A histidine on a loop of the target, a type II toxin-antitoxin system HicA family toxin from a Candidatus Woesearchaeota archaeon, lay among the heavy-chain tyrosines and aspartates of the starting antibody Fv. All structures and binding effects described here came from computation rather than measurement.

Target sequence: MKIPRNISGIEVIKVLVKYYGWEVYRRQGSHVTLKKRSEVEILTVPLHFQLDIGTFLAILRKANIEKEDFLKKL

Starting design: VH: EVQLQQSGAELVRPGASVKLSCTASGFTITNGYVHWVKQRPEQGLEWIGRIYPSDGDTRYAPKFQDKATITADTSSNTAYLQLSSLTSEDTAVYYCTRHYYKANDFEDYWGQGTTLTVSS VL: DIQMTQTTSSLSASLGDRVTISCRASQDIDEVVNWYQQKPDGTVKLLIYYADDLASGVPSRFSGSGSGTDYSLTISNLEQEDIATYFCQQYYDKPWTFGGGTKLEIK

Modelled complex:
Amino acid sequence: MKIPRNISGIEVIKVLVKYYGWEVYRRQGSHVTLKKRSEVEILTVPLHFQLDIGTFLAILRKANIEKEDFLKKL
Amino acid sequence: EVQLQQSGAELVRPGASVKLSCTASGFTITNGYVHWVKQRPEQGLEWIGRIYPSDGDTRYAPKFQDKATITADTSSNTAYLQLSSLTSEDTAVYYCTRHYYKANDFEDYWGQGTTLTVSS
Amino acid sequence: DIQMTQTTSSLSASLGDRVTISCRASQDIDEVVNWYQQKPDGTVKLLIYYADDLASGVPSRFSGSGSGTDYSLTISNLEQEDIATYFCQQYYDKPWTFGGGTKLEIK
């Protein structure tokens, strides 16, 4: 399943919050920090209109989420 | 016409700094990534880093972290690459590039390249 | 860093031939790979993105394939204008890395 061309940071945040148990911790300009259950799990998502594929994949790797599972939730 | 226009060739001495420019026409750089790439014959193509011009967010390859500074000026539609403490290893052609998704199509744009020569 | 390897540094072929240029990644890059053409004058152009998608304005005689760690660019019906160096490039993870290039010559 190929990654859609126009995934935004906001869309990524919505899926992480809705389906994977992440919570918005703080917003700093154009970046949103998320945390999950413990303070050692921190994730930062840029609010970019089109996330580059490498940034998107790095977010999923840090969140320990399979690409295919995430894409089904969009 | 859509293009990335880069500044002209530079001949500079070791130890100096240089600032290369990349100006877009036919589109705005504001909501997309501008990347910089170094090319040397024996080392090939190396990614230096990129900027998201609307918020100034940058990322660098580790080997360029202390060499390069990428900036952008959205009012002039221009991205910049500054290289400091120049050595002969910095002699190369430098390209700017932007990937662009438009509707159901993918295009990328590469500048024509800027030749930098670092010589005593 | 993800290393991209093009073991063939130069290739000589005839007009009308079909050639295949190979590229191997040091890890699975999930098809997140581009192919670029650099003409002798230095002009760089994207040919293929996401392993097998043809970029806008690129002739259909160019095609890409592969998965996992192994990728290839195929040029069918070689033309004089195809004299260039061809690079693969991964954008799966930062830093972006490029293959060493394959120089194509027409004999």
């Amino acid at each position: 399943m190929k990654i859609p061309r126009n995934i935004s940071g906001i869309e990524v945040i919505k899926v992480l919050v809705k389906y994977y148990g992440w919570e918005v911790y703080r917003r700093q300009g154009s970046h949103v920090t998320l945390k999950k259950r413990s303070e050692v799990e921190i994730l930062t998502v840029p609010l970019h209109f089109q996330l580059d594929i490498g940034t998107f994949l790095a977010i999923l790797r840090k969140a320990n989420i399979e690409k295919e599972d995430f894409l089904k939730k969009l | 016409e859509v293009q990335l226009q880069q500044s002209g060739a530079e001949l500079v001495r070791p130890g100096a700094s240089v600032k290369l420019s990349c100006t877009a026409s036919g589109f705005t750089i504001t909501n997309g990534y501008v990347h910089w790439v170094k090319q040397r014959p024996e080392q090939g193509l190396e990614w230096i880093g990129r900027i998201y011009p609307s918020d100034g967010d940058t990322r660098y390859a580790p080997k360029f972290q202390d060499k390069a500074t990428i900036t952008a000026d959205t009012s002039s539609n221009t991205a910049y690459l500054q290289l400091s403490s120049l050595t002969s290893e910095d002699t190369a052609v430098y390209y700017c590039t932007r990937h662009y998704y438009k509707a159901n199509d993918f295009e990328d744009y590469w500048g024509q390249g800027t030749t930098l020569t670092v010589s005593s | 860093d993800i290393q991209m390897t093009q073991t063939t540094s130069s290739l000589s072929a005839s007009l009308g031939d079909r050639v295949t240029i190979s590229c191997r990644a040091s890890q699975d890059i999930d098809e997140v790979v581009n192919w670029y053409q650099q003409k002798p004058d230095g002009t760089v152009k994207l040919l293929i993105y996401y392993a097998d998608d043809l970029a806008s304005g690129v002739p259909s005689r160019f095609s890409g394939s592969g998965s996992g760690t192994d990728y290839s660019l195929t040029i069918s019906n070689l033309e004089q204008e195809d004299i260039a160096t061809y690079f693969c490039q991964q954008y799966y993870d930062k830093p972006w890395t490029f293959g060493g290039g394959t120089k194509l010559e027409i004999k």

Binder residues are marked HC (heavy chain) or LC (light chain) and numbered sequentially along each chain; unmarked residues belong to the target. The histidine, H48, was contacted by HC Y33, HC Y52, HC D55 and HC D57. The light chain covered the hydrophobic I53 and L57 and formed salt bridges with K2, D52, R61 and K67. Each mutant was compared with the parent sequence, meaning the best design up to that point.

## Mutant 1: LC Y50A

With LC Y50A, the binder was expected to bind far less tightly. This CDR-L2 tyrosine had rested against target K2, I3 and I53, with hydrogen bonds to the I3 backbone and, through its own backbone, to K2. The mutant could not be placed reliably on the target, so loss of the ring's contacts was only an inferred cause.

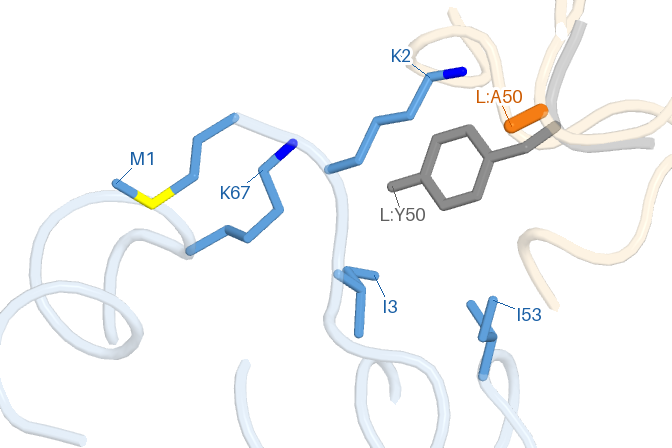
LC Y50A laid onto the parent's pose near target M1, K2, I3, I53 and K67, with the old side chain gray, the new one orange and target residues blue. Each close-up shows one of several predicted models, with close polar atoms joined by dashes; the description keeps to bonds found in a majority of the models.

## Mutant 2: LC D30L

Against the parent sequence, LC D30L was predicted to be far worse. The CDR-L1 aspartate had formed a salt bridge with K67 on a target helix. Leucine is similarly shaped but uncharged, which suggested that the charge mattered, although no dependable model of the complex emerged.

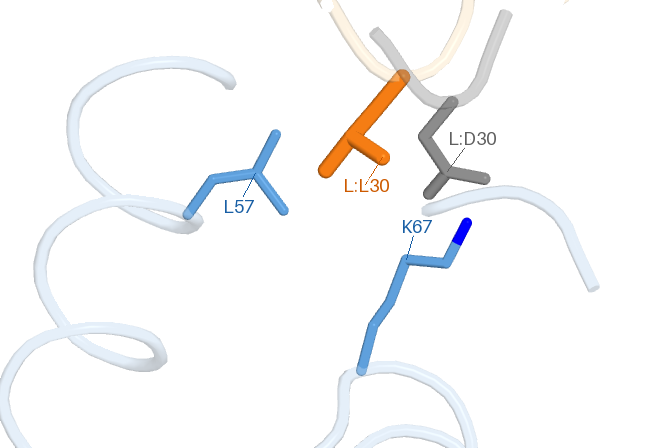
LC D30L with target L57 and K67.

## Mutant 3: LC D52R

LC D52R seemed to hurt predicted binding severely. The aspartate, in CDR-L2, had paired with target K2 alongside LC D53. Arginine probably turned that attraction into repulsion, but the mutant's position on the target was too uncertain to confirm this.

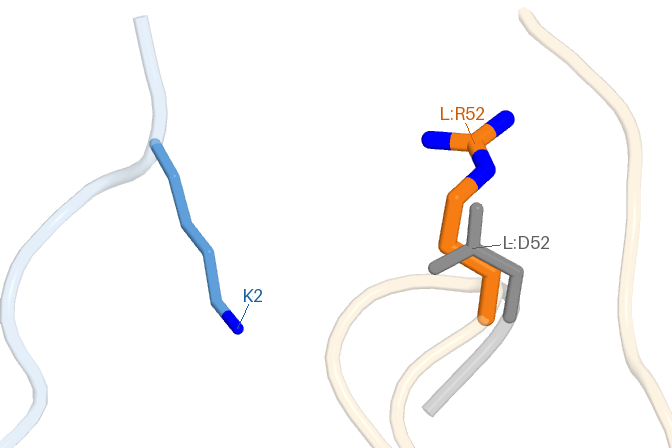
LC D52R with target K2.

## Mutant 4: LC D93T

The LC D93T mutant was predicted to bind about as well as the parent sequence and was not retained. In CDR-L3, a salt bridge with target R61 gave way to a glancing contact. Elsewhere, HC Y33 gained a hydrogen bond to the target D52 backbone, and HC D55 lost one to S30.

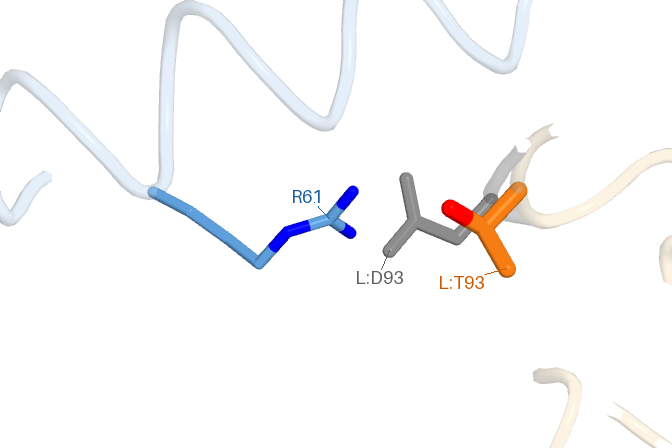
LC D93T with target R61.

## Mutant 5: LC D93G

With LC D93G, the binder was expected to bind about as tightly as before. Glycine gave up the R61 salt bridge and made no persistent contact in its place. Together with the threonine result, this implied that the ion pair contributed little overall. The starting design remained the parent sequence.

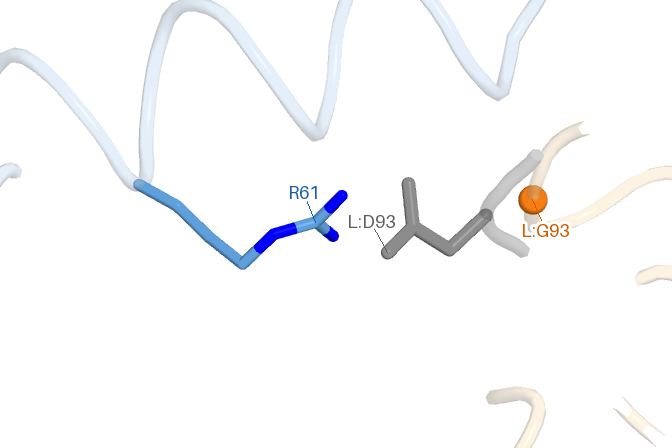
LC D93G with target R61.

## Mutant 6: HC Y52L

Relative to the parent sequence, HC Y52L was computed to be much worse. The CDR-H2 tyrosine had lain against target H48 and hydrogen-bonded to the F49 backbone. Leucine offers neither a flat ring nor a hydroxyl, a plausible explanation that could not be checked because the mutant's binding mode was unresolved.

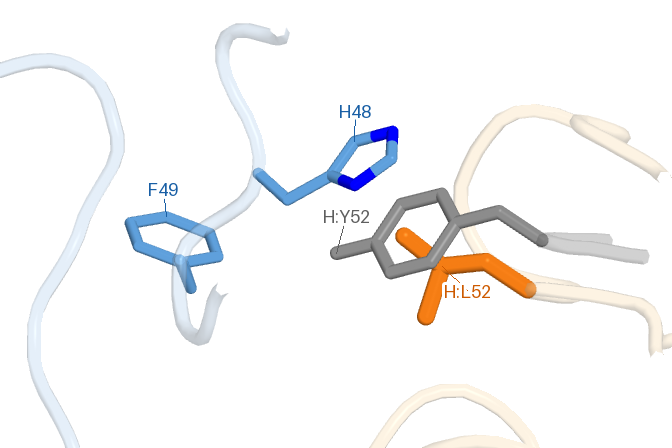
HC Y52L with target H48 and F49.

## Mutant 7: HC H99N

HC H99N appeared to help predicted binding and was carried forward. Neither histidine nor asparagine at this CDR-H3 position touched the target consistently, so the contacts did not explain the gain. An indirect effect on the shape of the loop was possible.

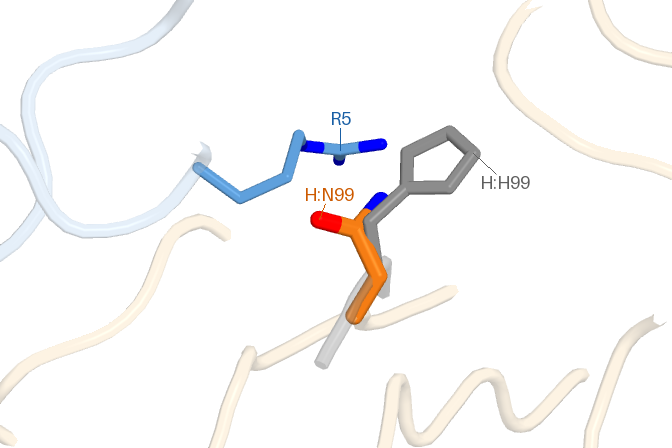
HC H99N with target R5.

## Mutant 8: LC K94Y

The LC K94Y mutant was predicted to bind much like the new parent sequence and was not kept. The CDR-L3 lysine had made a salt bridge with target D52 and a hydrogen bond to T55. Tyrosine instead hydrogen-bonded to D52 and packed against it, apparently an even exchange.

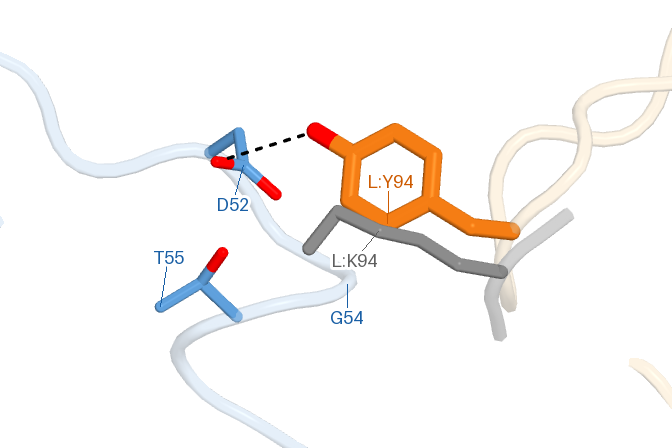
LC K94Y with target D52, G54 and T55.

## Mutant 9: LC W96Y

With LC W96Y, the binder was expected to bind far more tightly. The CDR-L3 tryptophan had made no lasting target contact, whereas tyrosine hydrogen-bonded to target D52 and fitted against D52 and G54. HC Y33 lost a hydrogen bond to D52. The smaller ring probably suited the space where the target loop entered a helix, bringing a hydroxyl within reach of the aspartate. The substitution joined HC H99N in the parent sequence.

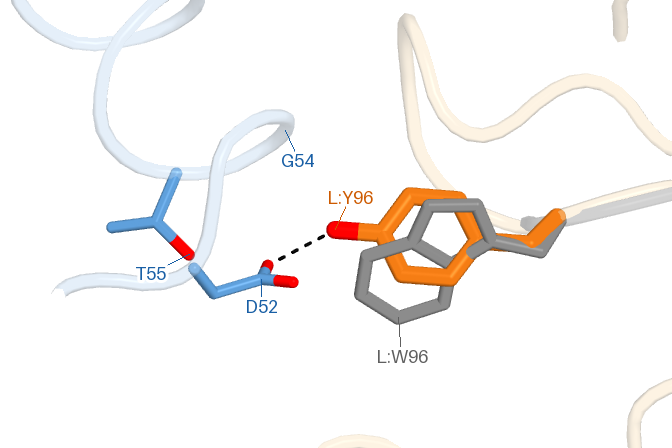
LC W96Y with target D52, G54 and T55.

## Mutant 10: LC Y50A

Against the updated parent sequence, LC Y50A was predicted to be worse. Alanine kept the hydrogen bond from its backbone to target K2, but lost the packing against K2 and I3 and the bond to the I3 backbone. HC Y100 also left Q50, and LC Y91 lost a hydrogen bond to R5. A new contact between HC Y33 and L51 evidently did not compensate.

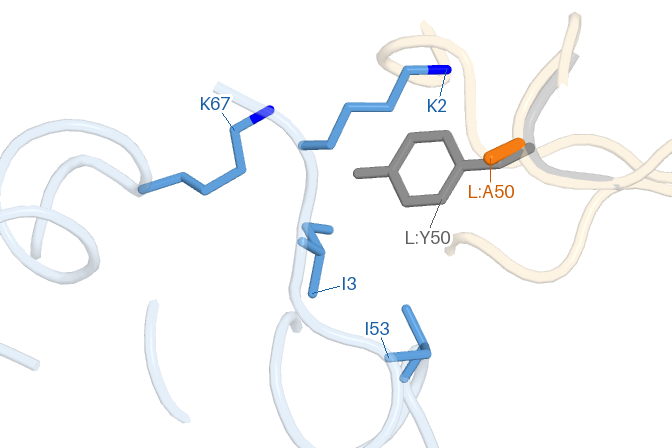
LC Y50A with target K2, I3, I53 and K67.

## Mutant 11: LC D30W

LC D30W seemed to weaken modelled binding greatly. Tryptophan lay against target L57 and K67, but the K67 salt bridge disappeared, as did the hydrogen bond from the LC Y50 backbone to K2. As with leucine, hydrophobic surface appeared to be a poor replacement for a carboxylate facing this lysine.

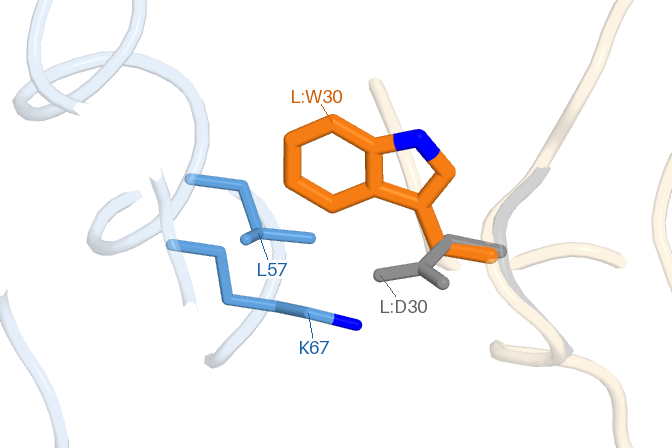
LC D30W with target L57 and K67.

## Mutant 12: HC Y33M

The HC Y33M mutant was predicted to bind the target less well. The CDR-H1 tyrosine had packed against target H48 and D52, hydrogen-bonding to the histidine and to the aspartate's backbone. Methionine preserved only the D52 packing. Nearby, HC R50 gained a salt bridge with D52, and HC Y52 shifted its hydrogen bonding from the backbone of F49 to those of Q50 and D52. These adjustments apparently did not replace the tyrosine's hold on the loop.

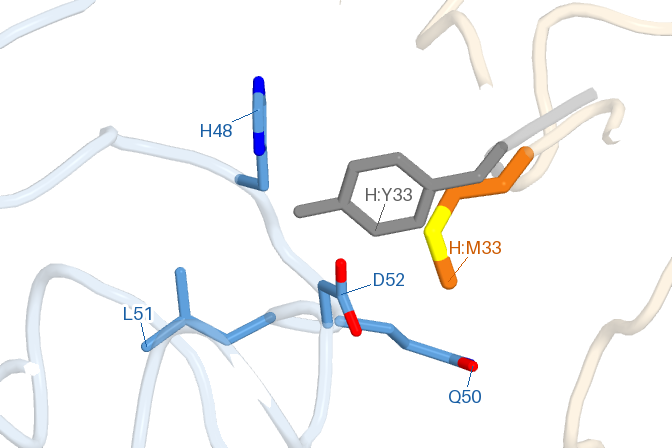
HC Y33M with target H48, Q50, L51 and D52.

## Mutant 13: HC F106D

With HC F106D, the binder was expected to bind more tightly. The CDR-H3 phenylalanine had leaned on target R5, whereas aspartate formed a salt bridge with it. HC D108 also paired with R5, while LC Y91 lost its hydrogen bond to that residue. Complementary charge seemed to serve the arginine better than an aromatic face at this position. The parent sequence became HC H99N + HC F106D + LC W96Y.

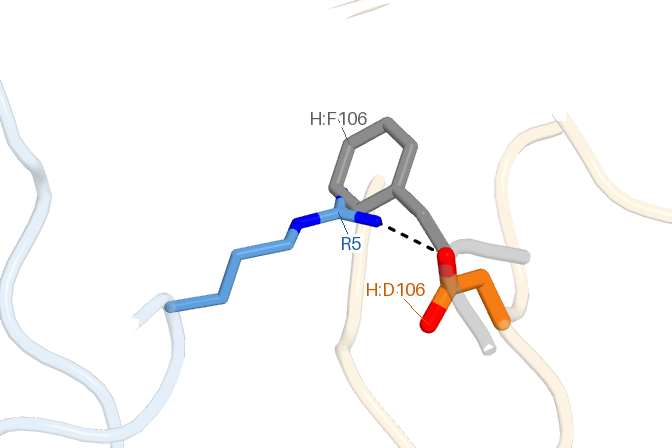
HC F106D with target R5.

## Mutant 14: LC Y50I

Compared with that parent sequence, LC Y50I was computed to be far worse. Isoleucine still packed against target K2 and I3 and kept its backbone bond to K2, but the hydrogen bond to the I3 backbone was gone. Packing against Q50 passed from HC Y100 to HC Y101, while HC D106 gained packing against R5 and LC Y92 against R61. Hydrophobic contact alone appeared insufficient, and the branched side chain may have fitted poorly.

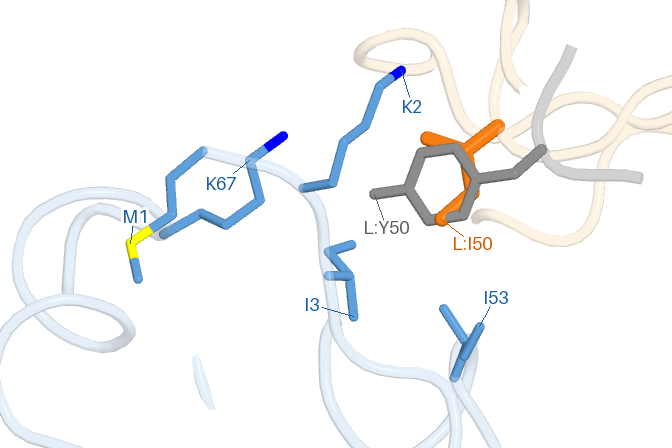
LC Y50I with target M1, K2, I3, I53 and K67.

## Mutant 15: LC A55E

LC A55E seemed not to matter for predicted binding and was not adopted. The CDR-L2 alanine had no stable target contact. Glutamate reached R5 to form a salt bridge, and HC Y101 gained packing against Q50. With HC D106 and HC D108 already paired with that arginine, further negative charge may have had little to add.

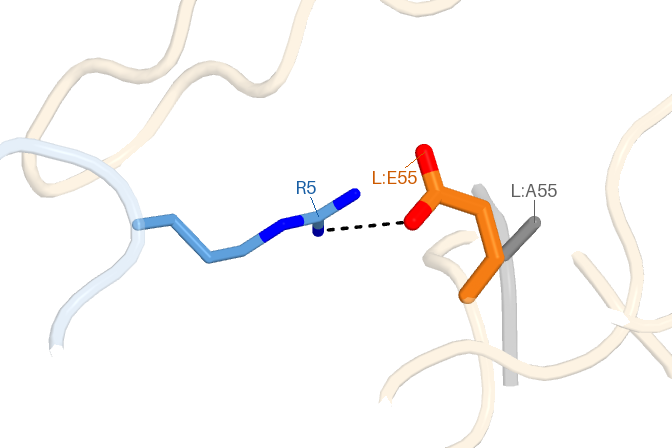
LC A55E with target R5.

## Mutant 16: LC K94Y

The LC K94Y mutant, remade from the current parent sequence, was again predicted to bind about equally well. Tyrosine replaced the target D52 salt bridge with a hydrogen bond, maintained bonding to T55 and rested on G54. HC R50 picked up a salt bridge with D52 and a hydrogen bond to T55, and the LC Y92 backbone bonded to R61. The exchanges apparently balanced, and lysine was retained.

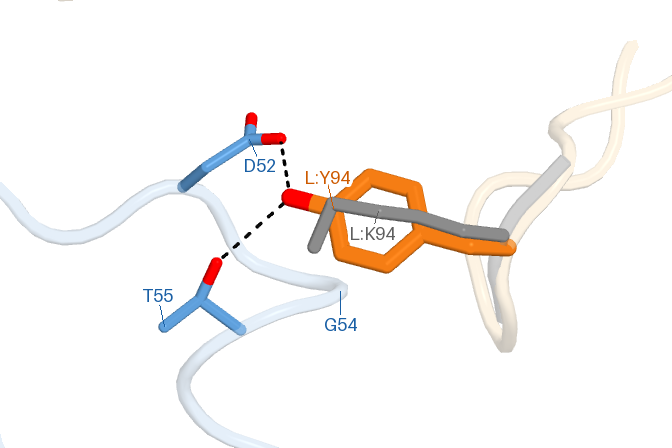
LC K94Y with target D52, G54 and T55.

## Mutant 17: LC V32Y

With LC V32Y, the binder was expected to bind much less tightly. The CDR-L1 valine had only grazed target I53 and L57. Tyrosine pressed against I3, I53, L57 and K67 and hydrogen-bonded to K67, with added packing of HC D106 against R5 and LC Y92 against R61. However, LC Y50 lost both its packing against I3 and its bond to the I3 backbone, bonding to K67 instead. The larger residue probably crowded this neighbour out of position.

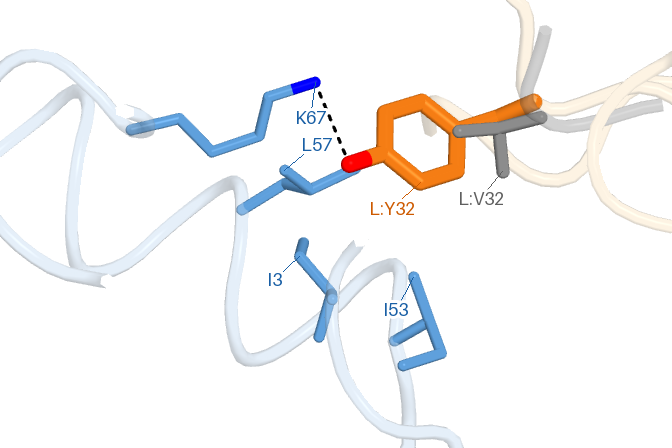
LC V32Y with target I3, I53, L57 and K67.

## Mutant 18: LC Y50A

Against the current parent sequence, LC Y50A was once more predicted to be worse. Of the tyrosine's contacts with target K2 and I3, only the bond from the binder backbone to K2 survived. HC Y101 replaced HC Y100 against Q50, and packing appeared between HC D106 and R5 and between LC V32 and L57. Alanine and isoleucine both lacked the bond to the I3 backbone, a likely shared cause, but the contacts did not explain the larger penalty for isoleucine.

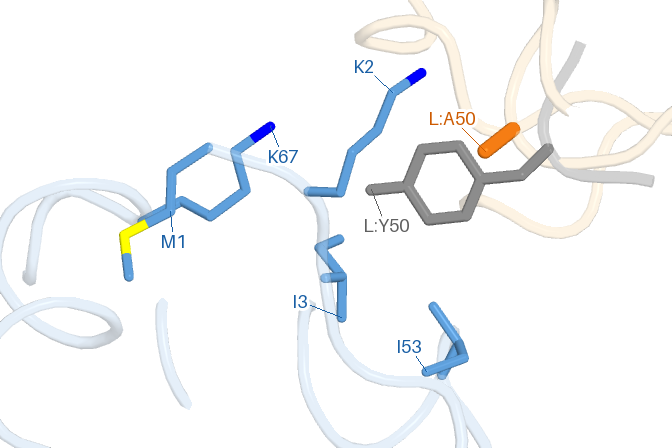
LC Y50A with target M1, K2, I3, I53 and K67.

## Final design and target preferences

The best design was HC H99N + HC F106D + LC W96Y. It was predicted to bind far better than the starting design, and its interface was modelled with confidence.

Final design: VH: EVQLQQSGAELVRPGASVKLSCTASGFTITNGYVHWVKQRPEQGLEWIGRIYPSDGDTRYAPKFQDKATITADTSSNTAYLQLSSLTSEDTAVYYCTRNYYKANDDEDYWGQGTTLTVSS VL: DIQMTQTTSSLSASLGDRVTISCRASQDIDEVVNWYQQKPDGTVKLLIYYADDLASGVPSRFSGSGSGTDYSLTISNLEQEDIATYFCQQYYDKPYTFGGGTKLEIK

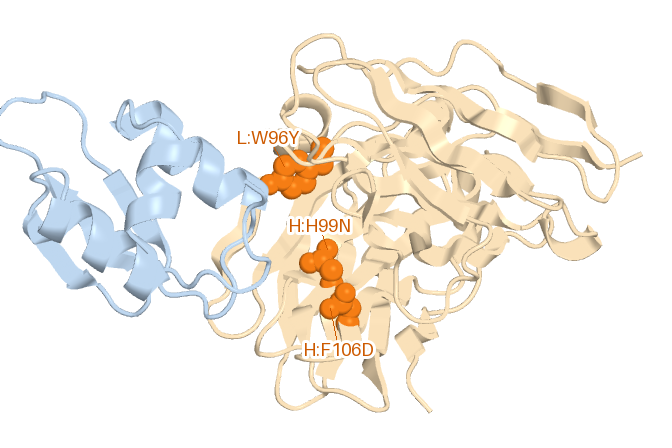
The whole final complex, with the target pale blue, the binder pale orange and the side chains that differ from the start as orange spheres.

The predictions favored tyrosines that combined packing with hydrogen bonding: HC Y33 and HC Y52 around target H48, LC Y50 against K2 and I3, and LC Y96 at D52 and G54. They also favored acidic side chains opposite particular basic residues, with LC D30 facing K67, LC D52 facing K2, and HC D106 joining HC D108 at R5. Asparagine was preferred to histidine at HC 99, for reasons the contacts did not reveal.

Not every salt bridge improved predicted binding. LC 93 tolerated threonine or glycine, LC 94 accepted tyrosine, and an extra acid at LC 55 brought no clear gain. The predictions argued against replacing the tested interface tyrosines with aliphatic or methionine side chains, removing the charge at LC 30 or reversing it at LC 52. They also favored keeping LC 32 small, since a bulky ring there added contacts at the apparent expense of those between LC Y50 and target I3.